Our target is a ricin B lectin domain-containing protein from Actinomycetes, possibly a single domain of it. The site we are looking at combines strands and loops, with aromatic side chains among small polar residues and glycines. Our binder is a nanobody of 123 residues.

Here is the target: MVTATVGTGLASAPATAAAPSAETPSGFVAEPADVTAQSVQLRNRATHRCLEQSYGGATGHVFTAPCHGGTSQTWTWVGGGDFKSLRNLWSQECLDGTSATGRVYTLSCNNGGYQWWKMYANGQIGQYQSGHKLDSNWEGSVYLSPGNTGDYQKWF

And here is the starting design: QVQLQESGGGLVQAGSSLRLACAATGSSISTLVMGWYRQAPGKQRGMVAIIIIRGILVYADSVKGRFTISRDNAKNTVYLQMNSLKPEDTATYYCHAERFPSGGYPAEPGIYWGQGTQVTVSS

In silico complex, binder last:
Amino acid sequence: MVTATVGTGLASAPATAAAPSAETPSGFVAEPADVTAQSVQLRNRATHRCLEQSYGGATGHVFTAPCHGGTSQTWTWVGGGDFKSLRNLWSQECLDGTSATGRVYTLSCNNGGYQWWKMYANGQIGQYQSGHKLDSNWEGSVYLSPGNTGDYQKWF
Amino acid sequence: QVQLQESGGGLVQAGSSLRLACAATGSSISTLVMGWYRQAPGKQRGMVAIIIIRGILVYADSVKGRFTISRDNAKNTVYLQMNSLKPEDTATYYCHAERFPSGGYPAEPGIYWGQGTQVTVSS
């Protein structure tokens, strides 16, 4: 029902990682950010499914699912450089991946190269640390693979 | 199933405050992701403030320090306190809720919207 919303925003300086404060029951955010962040849905060009996070064990579970516009499918590009963190709105965790195994998941944001991603003009999303590309399939799996020409590694 | 009713919108001058309320029925808000989105004419609907199920609060950069989201579980109501209002805050404000089924994923969450309440800030 909810239509996907593409937001635009510009960061004027690289974001320095800020430690989150302890949560309060009345709901104050511990540190306001001065940086404008871009929040998007990320839809696979081959499957038309949206990147999503759910509960996981030690890490957040990442998959693709039919697009619904909710917070678990809303990702924010955070940072001022060419490579940026992708933070899930629902969990506030960052997209992360281990290229050696191809696993993609979320963890607490750490501003490290395994959590830095860039969307290229051709639609691929590459991880800074490995150069591998975010990839998916009709079953909804999400993984890192070496770059190829297929639309399963392209997002919009 | 979940129904959301906003109230508290209106026309105010810049620098004023308003408090929006969103009363929910059909589910306890303690189990929902709840928050506020807004849409100005000619713009896309965007997140303003949201409470995720662990009580973490997230705000759009444009409202941090001025707006406060809160909830009252006994009244099943979420509030948006809007201070130091600016003309660029003029928009229709929508209450938003997400309900995840028991057992979670991959089941699609229920997504719910209120009818919207108009906030107009004149200079």
């Amino acid at each position: 029902m909810v239509t996907a919303t593409v937001g635009t925003g510009l960061a004027s300086a690289p974001a320095t990682a800020a430690a989150p404060s302890a949560e309060t029951p009345s709901g104050f955010v511990a540190e306001p950010a001065d940086v404008t962040a871009q929040s998007v849905q990320l839809r696979n060009r081959a499957t038309h499914r949206c990147l999503e996070q759910s509960y996981g064990g030690a890490t957040g579970h990442v998959f693709t699912a039919p697009c619904h516009g909710g917070t678990s499918q809303t990702w924010t590009w955070v940072g001022g450089g060419d490579f940026k963190s992708l933070r899930n709105l629902w969990s506030q965790e960052c997209l992360d991946g281990t290229s050696a195994t191809g696993r993609v998941y979320t963890l607490s944001c750490n501003n490290g190269g395994y959590q830095w991603w860039k969307m290229y003009a051709n639609g691929q999303i590459g991880q800074y640390q490995s150069g591998h590309k975010l990839d998916s399939n009709w079953e909804g799996s999400v993984y890192l693979s070496p770059g190829n020409t297929g639309d399963y590694q392209k997002w919009f | 199933q979940v129904q959301l009713q906003e109230s508290g919108g209106g026309l105010v001058q810049a620098g004023s405050s308003l408090r929006l309320a969103c009363a929910a029925t059909g589910s306890s808000i303690s189990t929902l992701v709840m928050g506020w989105y807004r849409q100005a004419p000619g713009k896309q609907r965007g997140m303003v403030a949201i409470i995720i199920i662990r009580g973490i609060l997230v705000y759009a950069d444009s409202v941090k320090g001025r707006f406060t989201i809160s909830r009252d579980n006994a009244k099943n109501t979420v509030y948006l306190q809007m201070n130091s209002l600016k003309p660029e805050d003029t928009a229709t404000y929508y209450c938003h809720a997400e309900r995840f089924p028991s057992g979670g994923y991959p089941a699609e969450p229920g997504i719910y919207w209120g009818q919207g309440t108009q906030v107009t800030v004149s200079s």

Every structure and outcome here is computed, with no affinity measured. Numbering runs sequentially along each chain, not by an antibody scheme. Each variant is made from the best design so far, which we call the parent.

At the start, the binder's CDR2 lays I52, I53 and V58 against target Y55 and the stretch from L89 to Q92. In CDR3, E98 hydrogen-bonds to target T71, F100 meets target S72 and W90, Y105 lies against target Q53, S54 and F63, and P109 rests on target H68.

## Variant 1: I52T, Y59L

Predicted binding after I52T and Y59L is far worse than the parent's. Binder I52 sits against target W90 and S91, while binder Y59 has no lasting contact. The variant cannot be placed reliably on the target. Losing nonpolar surface beside the tryptophan may matter, but we cannot separate the edits.

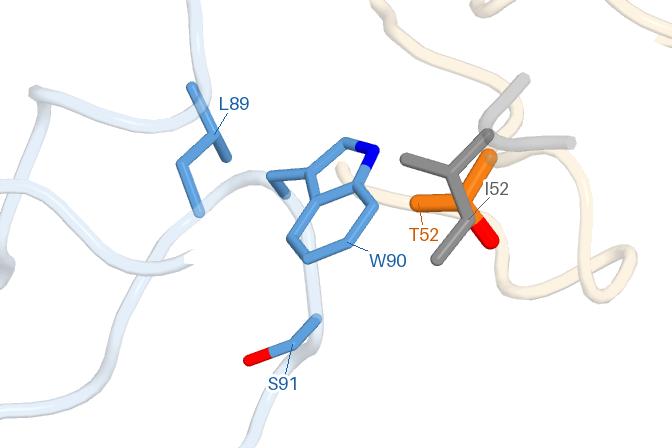
I52T, with the old side chain in gray, the new one in orange, and target L89, W90 and S91 in blue. These views use one predicted model apiece and draw its polar contacts as dashes; the discussion ignores those that don't recur across predictions.

## Variant 2: R54T, E98Q, Y105A

Swapping in R54T, E98Q and Y105A is expected to leave a much weaker binder. In the parent, R54 only grazes target Y55, but E98 and Y105 both pack and hydrogen-bond. Glutamine removes a charge and alanine a whole ring, and either could explain why no dependable pose emerges.

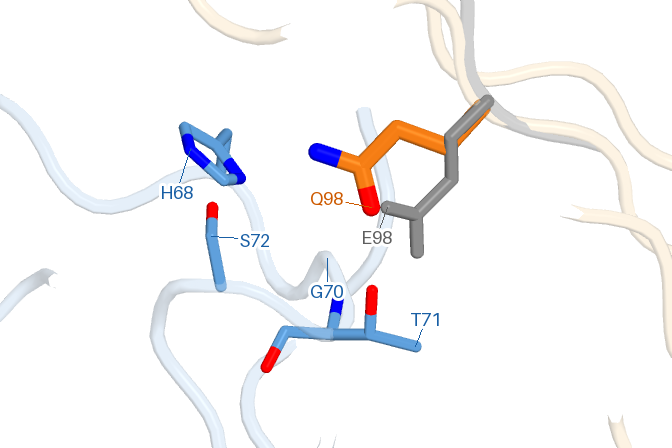
E98Q, laid onto the parent's pose, near target H68, G70, T71 and S72.

## Variant 3: I52L, P106G, E108S

Together, I52L, P106G and E108S greatly boost predicted binding. Leucine keeps target W90 but lets go of S91. Where proline had no regular partner, the G106 backbone hydrogen-bonds to target S54. And where glutamate brushed target H68, S108 hydrogen-bonds to target E52. Plausibly, glycine frees the backbone and serine removes repulsion between acids.

The pose shifts too: binder I50 gains target T71, and binder Y105 trades target F63 for Y55 and G56, while CDR2 gives up some packing elsewhere. We carry all three edits forward.

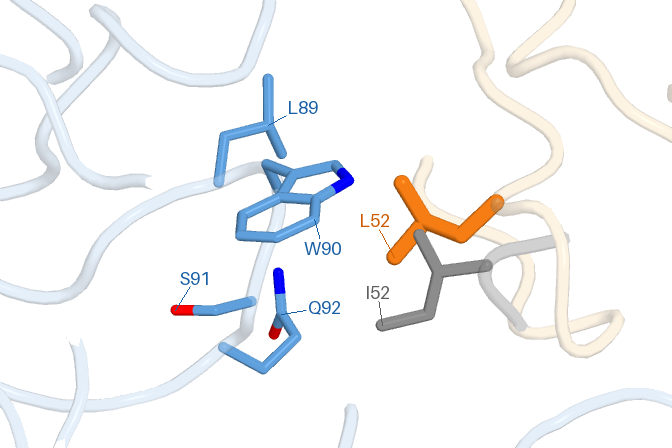
I52L beside target L89, W90, S91 and Q92.

## Variant 4: L52W, G104V, Y105T

The variant with L52W, G104V and Y105T behaves, in prediction, as a severely compromised binder. It enlarges the side chain against target W90, replaces a glycine skimming target S54 and Y55, and removes the ring lying on target Y55 and G56. Crowding is possible, but we have no trustworthy pose to check.

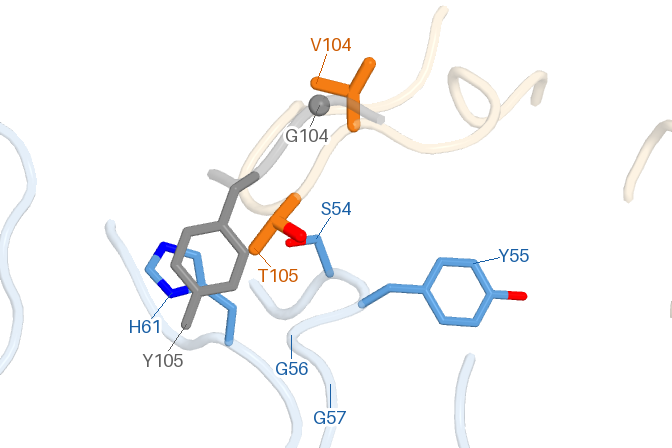
Y105T and G104V near target S54, Y55, G56 and H61.

## Variant 5: A107I, S108K, P109L

With A107I, S108K and P109L, the nanobody is predicted to bind far less strongly. It adopts a different pose. Isoleucine leans on target F63, which alanine hardly reached, but lysine exchanges the hydrogen bond to target E52 for packing on H68 and G70, and leucine loses proline's hold on H68. Apparently the new contacts are poor substitutes.

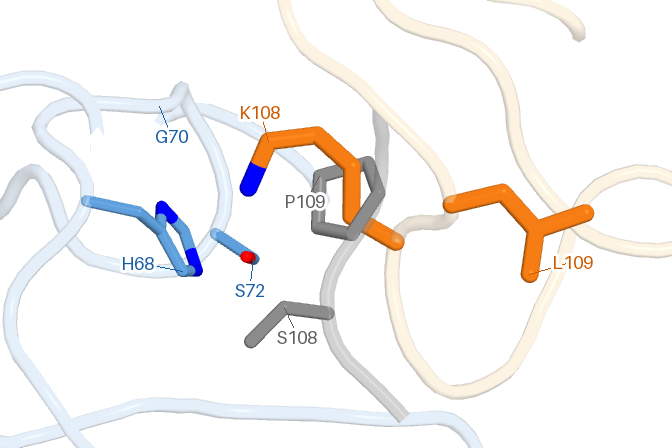
S108K and P109L near target H68, G70 and S72, with the parent laid onto the new pose.

## Variant 6: A107E

If we make A107E alone, the binder is expected to bind better. Like alanine, glutamate only brushes target S54 and F63. The pose shifts, and binder Y105 leaves target Y55. These contacts do not explain the gain. This variant becomes the parent.

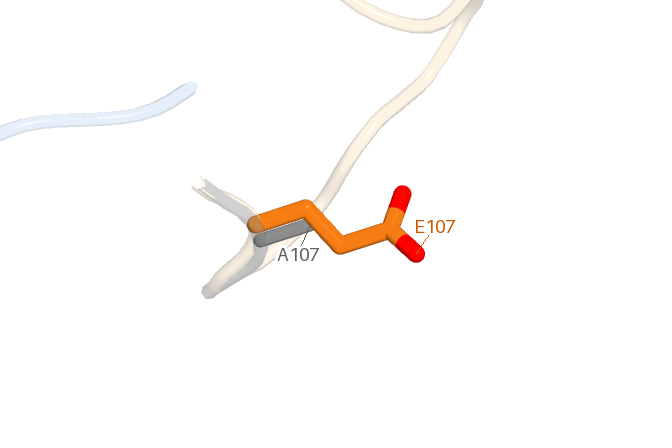
A107E, with no target residue close enough to be drawn.

## Variant 7: E107D, P109V, I111V

Computed binding after E107D, P109V and I111V falls far below the parent's. Aspartate now meets target P66. Both valines keep their predecessors' contact with target H68, and V109 adds target Y55. But the pose is different, which suggests the edited loop no longer supports the parent's fit.

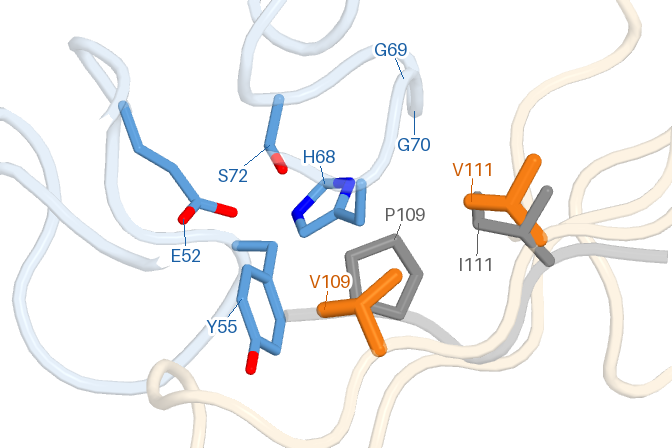
P109V and I111V with target E52, Y55, H68 and G70.

## Variant 8: S108L, P109L, I111L

Swapping in S108L, P109L and I111L leaves a much weaker predicted binder. L108 abandons target E52 for H68, and L111 stays on that histidine while L109 comes away. Hydrogen bonds from binder Y105 to target H61 and from binder G106 to target S54 also disappear. Leucine's side chain cannot hydrogen-bond as serine's does, which is probably part of the cost.

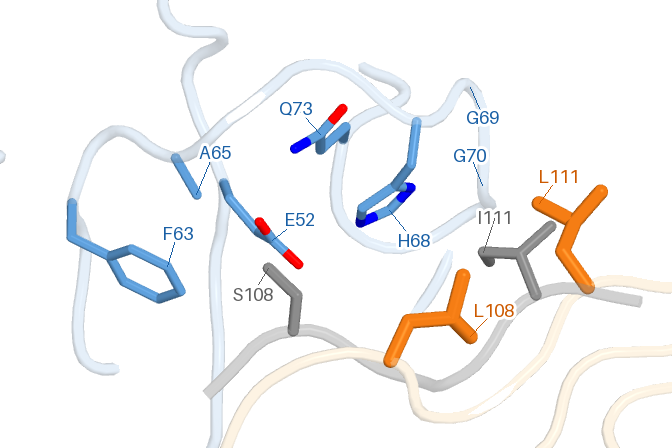
S108L and I111L with target E52, F63, H68 and G70.

## Variant 9: I111P

On its own, I111P reduces predicted binding. Proline keeps target H68 and adds G70, and the shifted loop gains contacts with target Y55 and F63. However, binder I50 loses target T71, and binder Y105 loses target H61. Those losses seem to outweigh the gains.

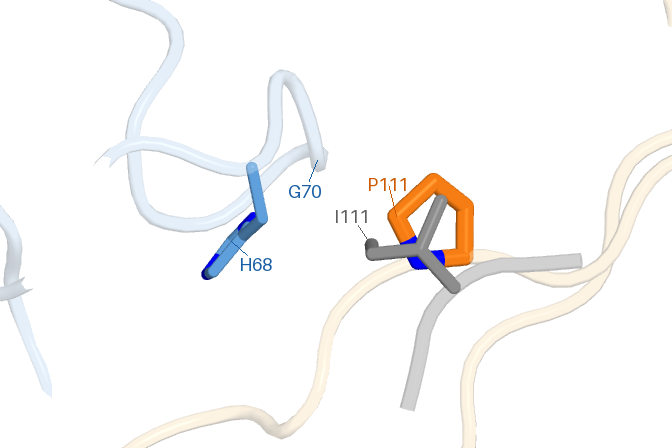
I111P beside target H68 and G70.

## Variant 10: I50N

Variant I50N is modelled as a poorer binder. Isoleucine rests against target T71, whereas asparagine, in a shifted pose, scarcely reaches T71 or L89. Because this edit comes alone, we can infer that nonpolar bulk is useful here, perhaps against threonine's methyl group.

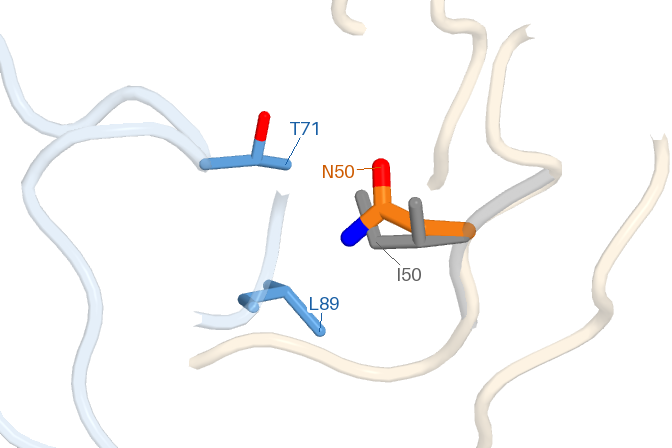
I50N near target T71 and L89, with the parent laid onto the new pose.

## Variant 11: F100H, S102R, Y105I

Edited by F100H, S102R and Y105I, the nanobody is predicted to bind more strongly. Histidine gives up target S72 but stays against W90 and adds a hydrogen bond to it, which phenylalanine's ring cannot do. Arginine just reaches target Y55, where serine had no steady contact. Isoleucine keeps tyrosine's packing on target G56 and H61, without the hydrogen bond. The bond to W90 is a tempting explanation, though no variant isolates it. All three edits go forward.

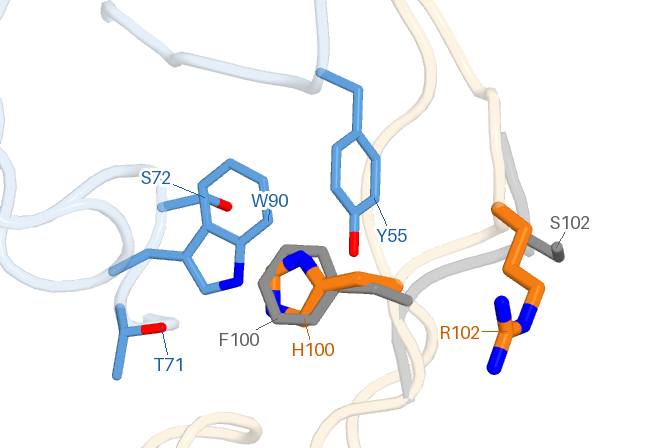
F100H and S102R with target Y55, T71, S72 and W90.

## Variant 12: Y59P, G104P, G106W

If we make Y59P, G104P and G106W, we expect far worse binding. Binder position 59 still has no stable contact. P104 loses glycine's light touch on target S54 and Y55, W106 loses the backbone hydrogen bond to S54, and binder I105 slips off target G56. The glycines may be what lets this loop lie close.

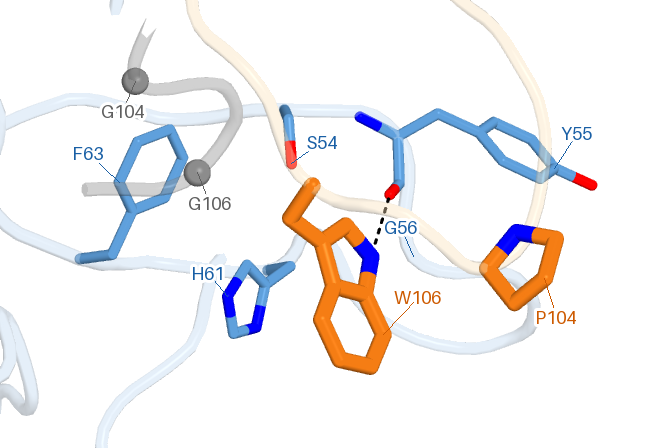
G106W and G104P with target S54, Y55, G56, H61 and F63.

## Variant 13: Y59L, E98Y, I105Y

Modelled binding after Y59L, E98Y and I105Y is much worse than the parent's. No convincing pose appears. Binder Y59 has no steady partner, and tyrosine at 105 has already sat against target G56 and H61 in an earlier parent. So suspicion falls on replacing binder E98, which hydrogen-bonds to both the side chain and backbone of target T71.

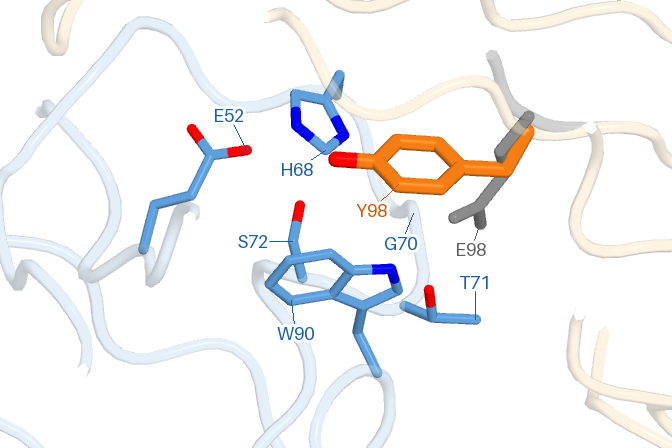
E98Y, laid onto the parent's pose, near target H68, G70, T71 and W90.

## Variant 14: V58F, G103R

Swapping in V58F and G103R gives a stronger predicted binder. Valine reaches only target L89, while phenylalanine spans F28, A30, L89 and Q92. Arginine lies against target Y55, which glycine merely skimmed. Both may be filling unused space.

As the pose shifts, binder L52 leaves target W90 and binder I105 gains target Y55. The framework joins in as well, with Y37 hydrogen-bonding to the backbone of target G69 and M47 meeting target L89. We keep both edits.

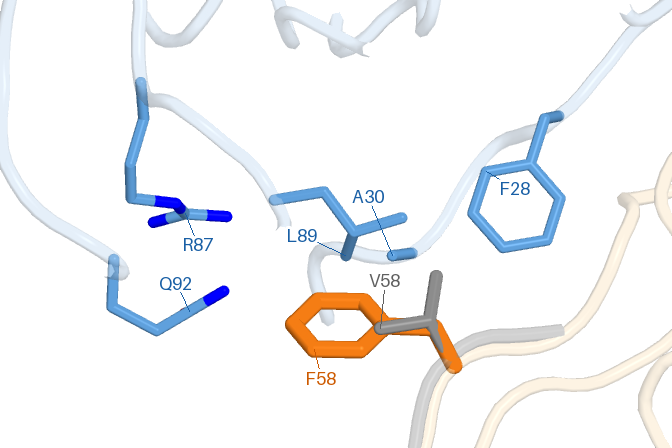
V58F near target F28, A30, R87, L89 and Q92, with the parent laid onto the new pose.

## Variant 15: V33N, E98H

In this binder, V33N and E98H sharply reduce predicted binding. The parent's V33, in CDR1, lightly touches target T71 and W90, and its E98 is hydrogen-bonded to T71. The variant finds no reliable placement. Histidine probably cannot stand in for the carboxylate, though asparagine may contribute.

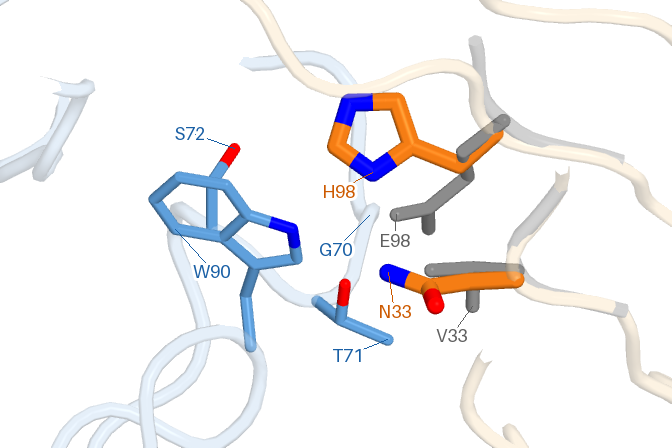
E98H and V33N, laid onto the parent's pose, near target G70, T71, S72 and W90.

## What the predictions favor

Our best design is variant 14, predicted to bind far better than the start. It carries I52L, V58F, F100H, S102R, G103R, Y105I, P106G, A107E and E108S.

Here is its sequence: QVQLQESGGGLVQAGSSLRLACAATGSSISTLVMGWYRQAPGKQRGMVAIILIRGILFYADSVKGRFTISRDNAKNTVYLQMNSLKPEDTATYYCHAERHPRRGIGESPGIYWGQGTQVTVSS

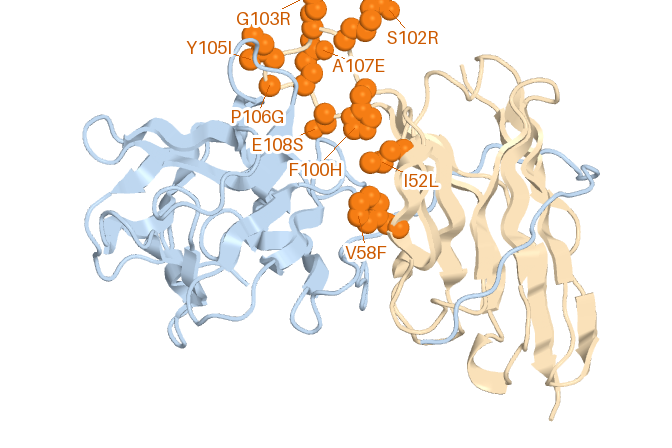
The final complex, with the target in pale blue, the binder in pale orange, and side chains that differ from the start as orange spheres.

So what does this target want? In CDR3, the predictions favor well-placed hydrogen bonds: glutamate at 98 for target T71, histidine at 100 for target W90, glycine backbones at 104 and 106 for target S54, and serine at 108 for target E52. They also favor glutamate over alanine at 107, for no evident reason.

Around those bonds, they favor packing: isoleucine at 50 on target T71, leucine at 52 by target Q92, and an aromatic ring at 58 on the patch around target F28 and L89. Arginine at 103 and isoleucine at 105 cover target Y55, while proline at 109 and isoleucine at 111 cover target H68.

They disfavor asparagine at 50 and proline at 111, each tested alone. With less certainty, because the edits come in groups, they also argue against replacing binder E98 or P109, enlarging the glycines at 104 and 106, or putting leucine or lysine at 108.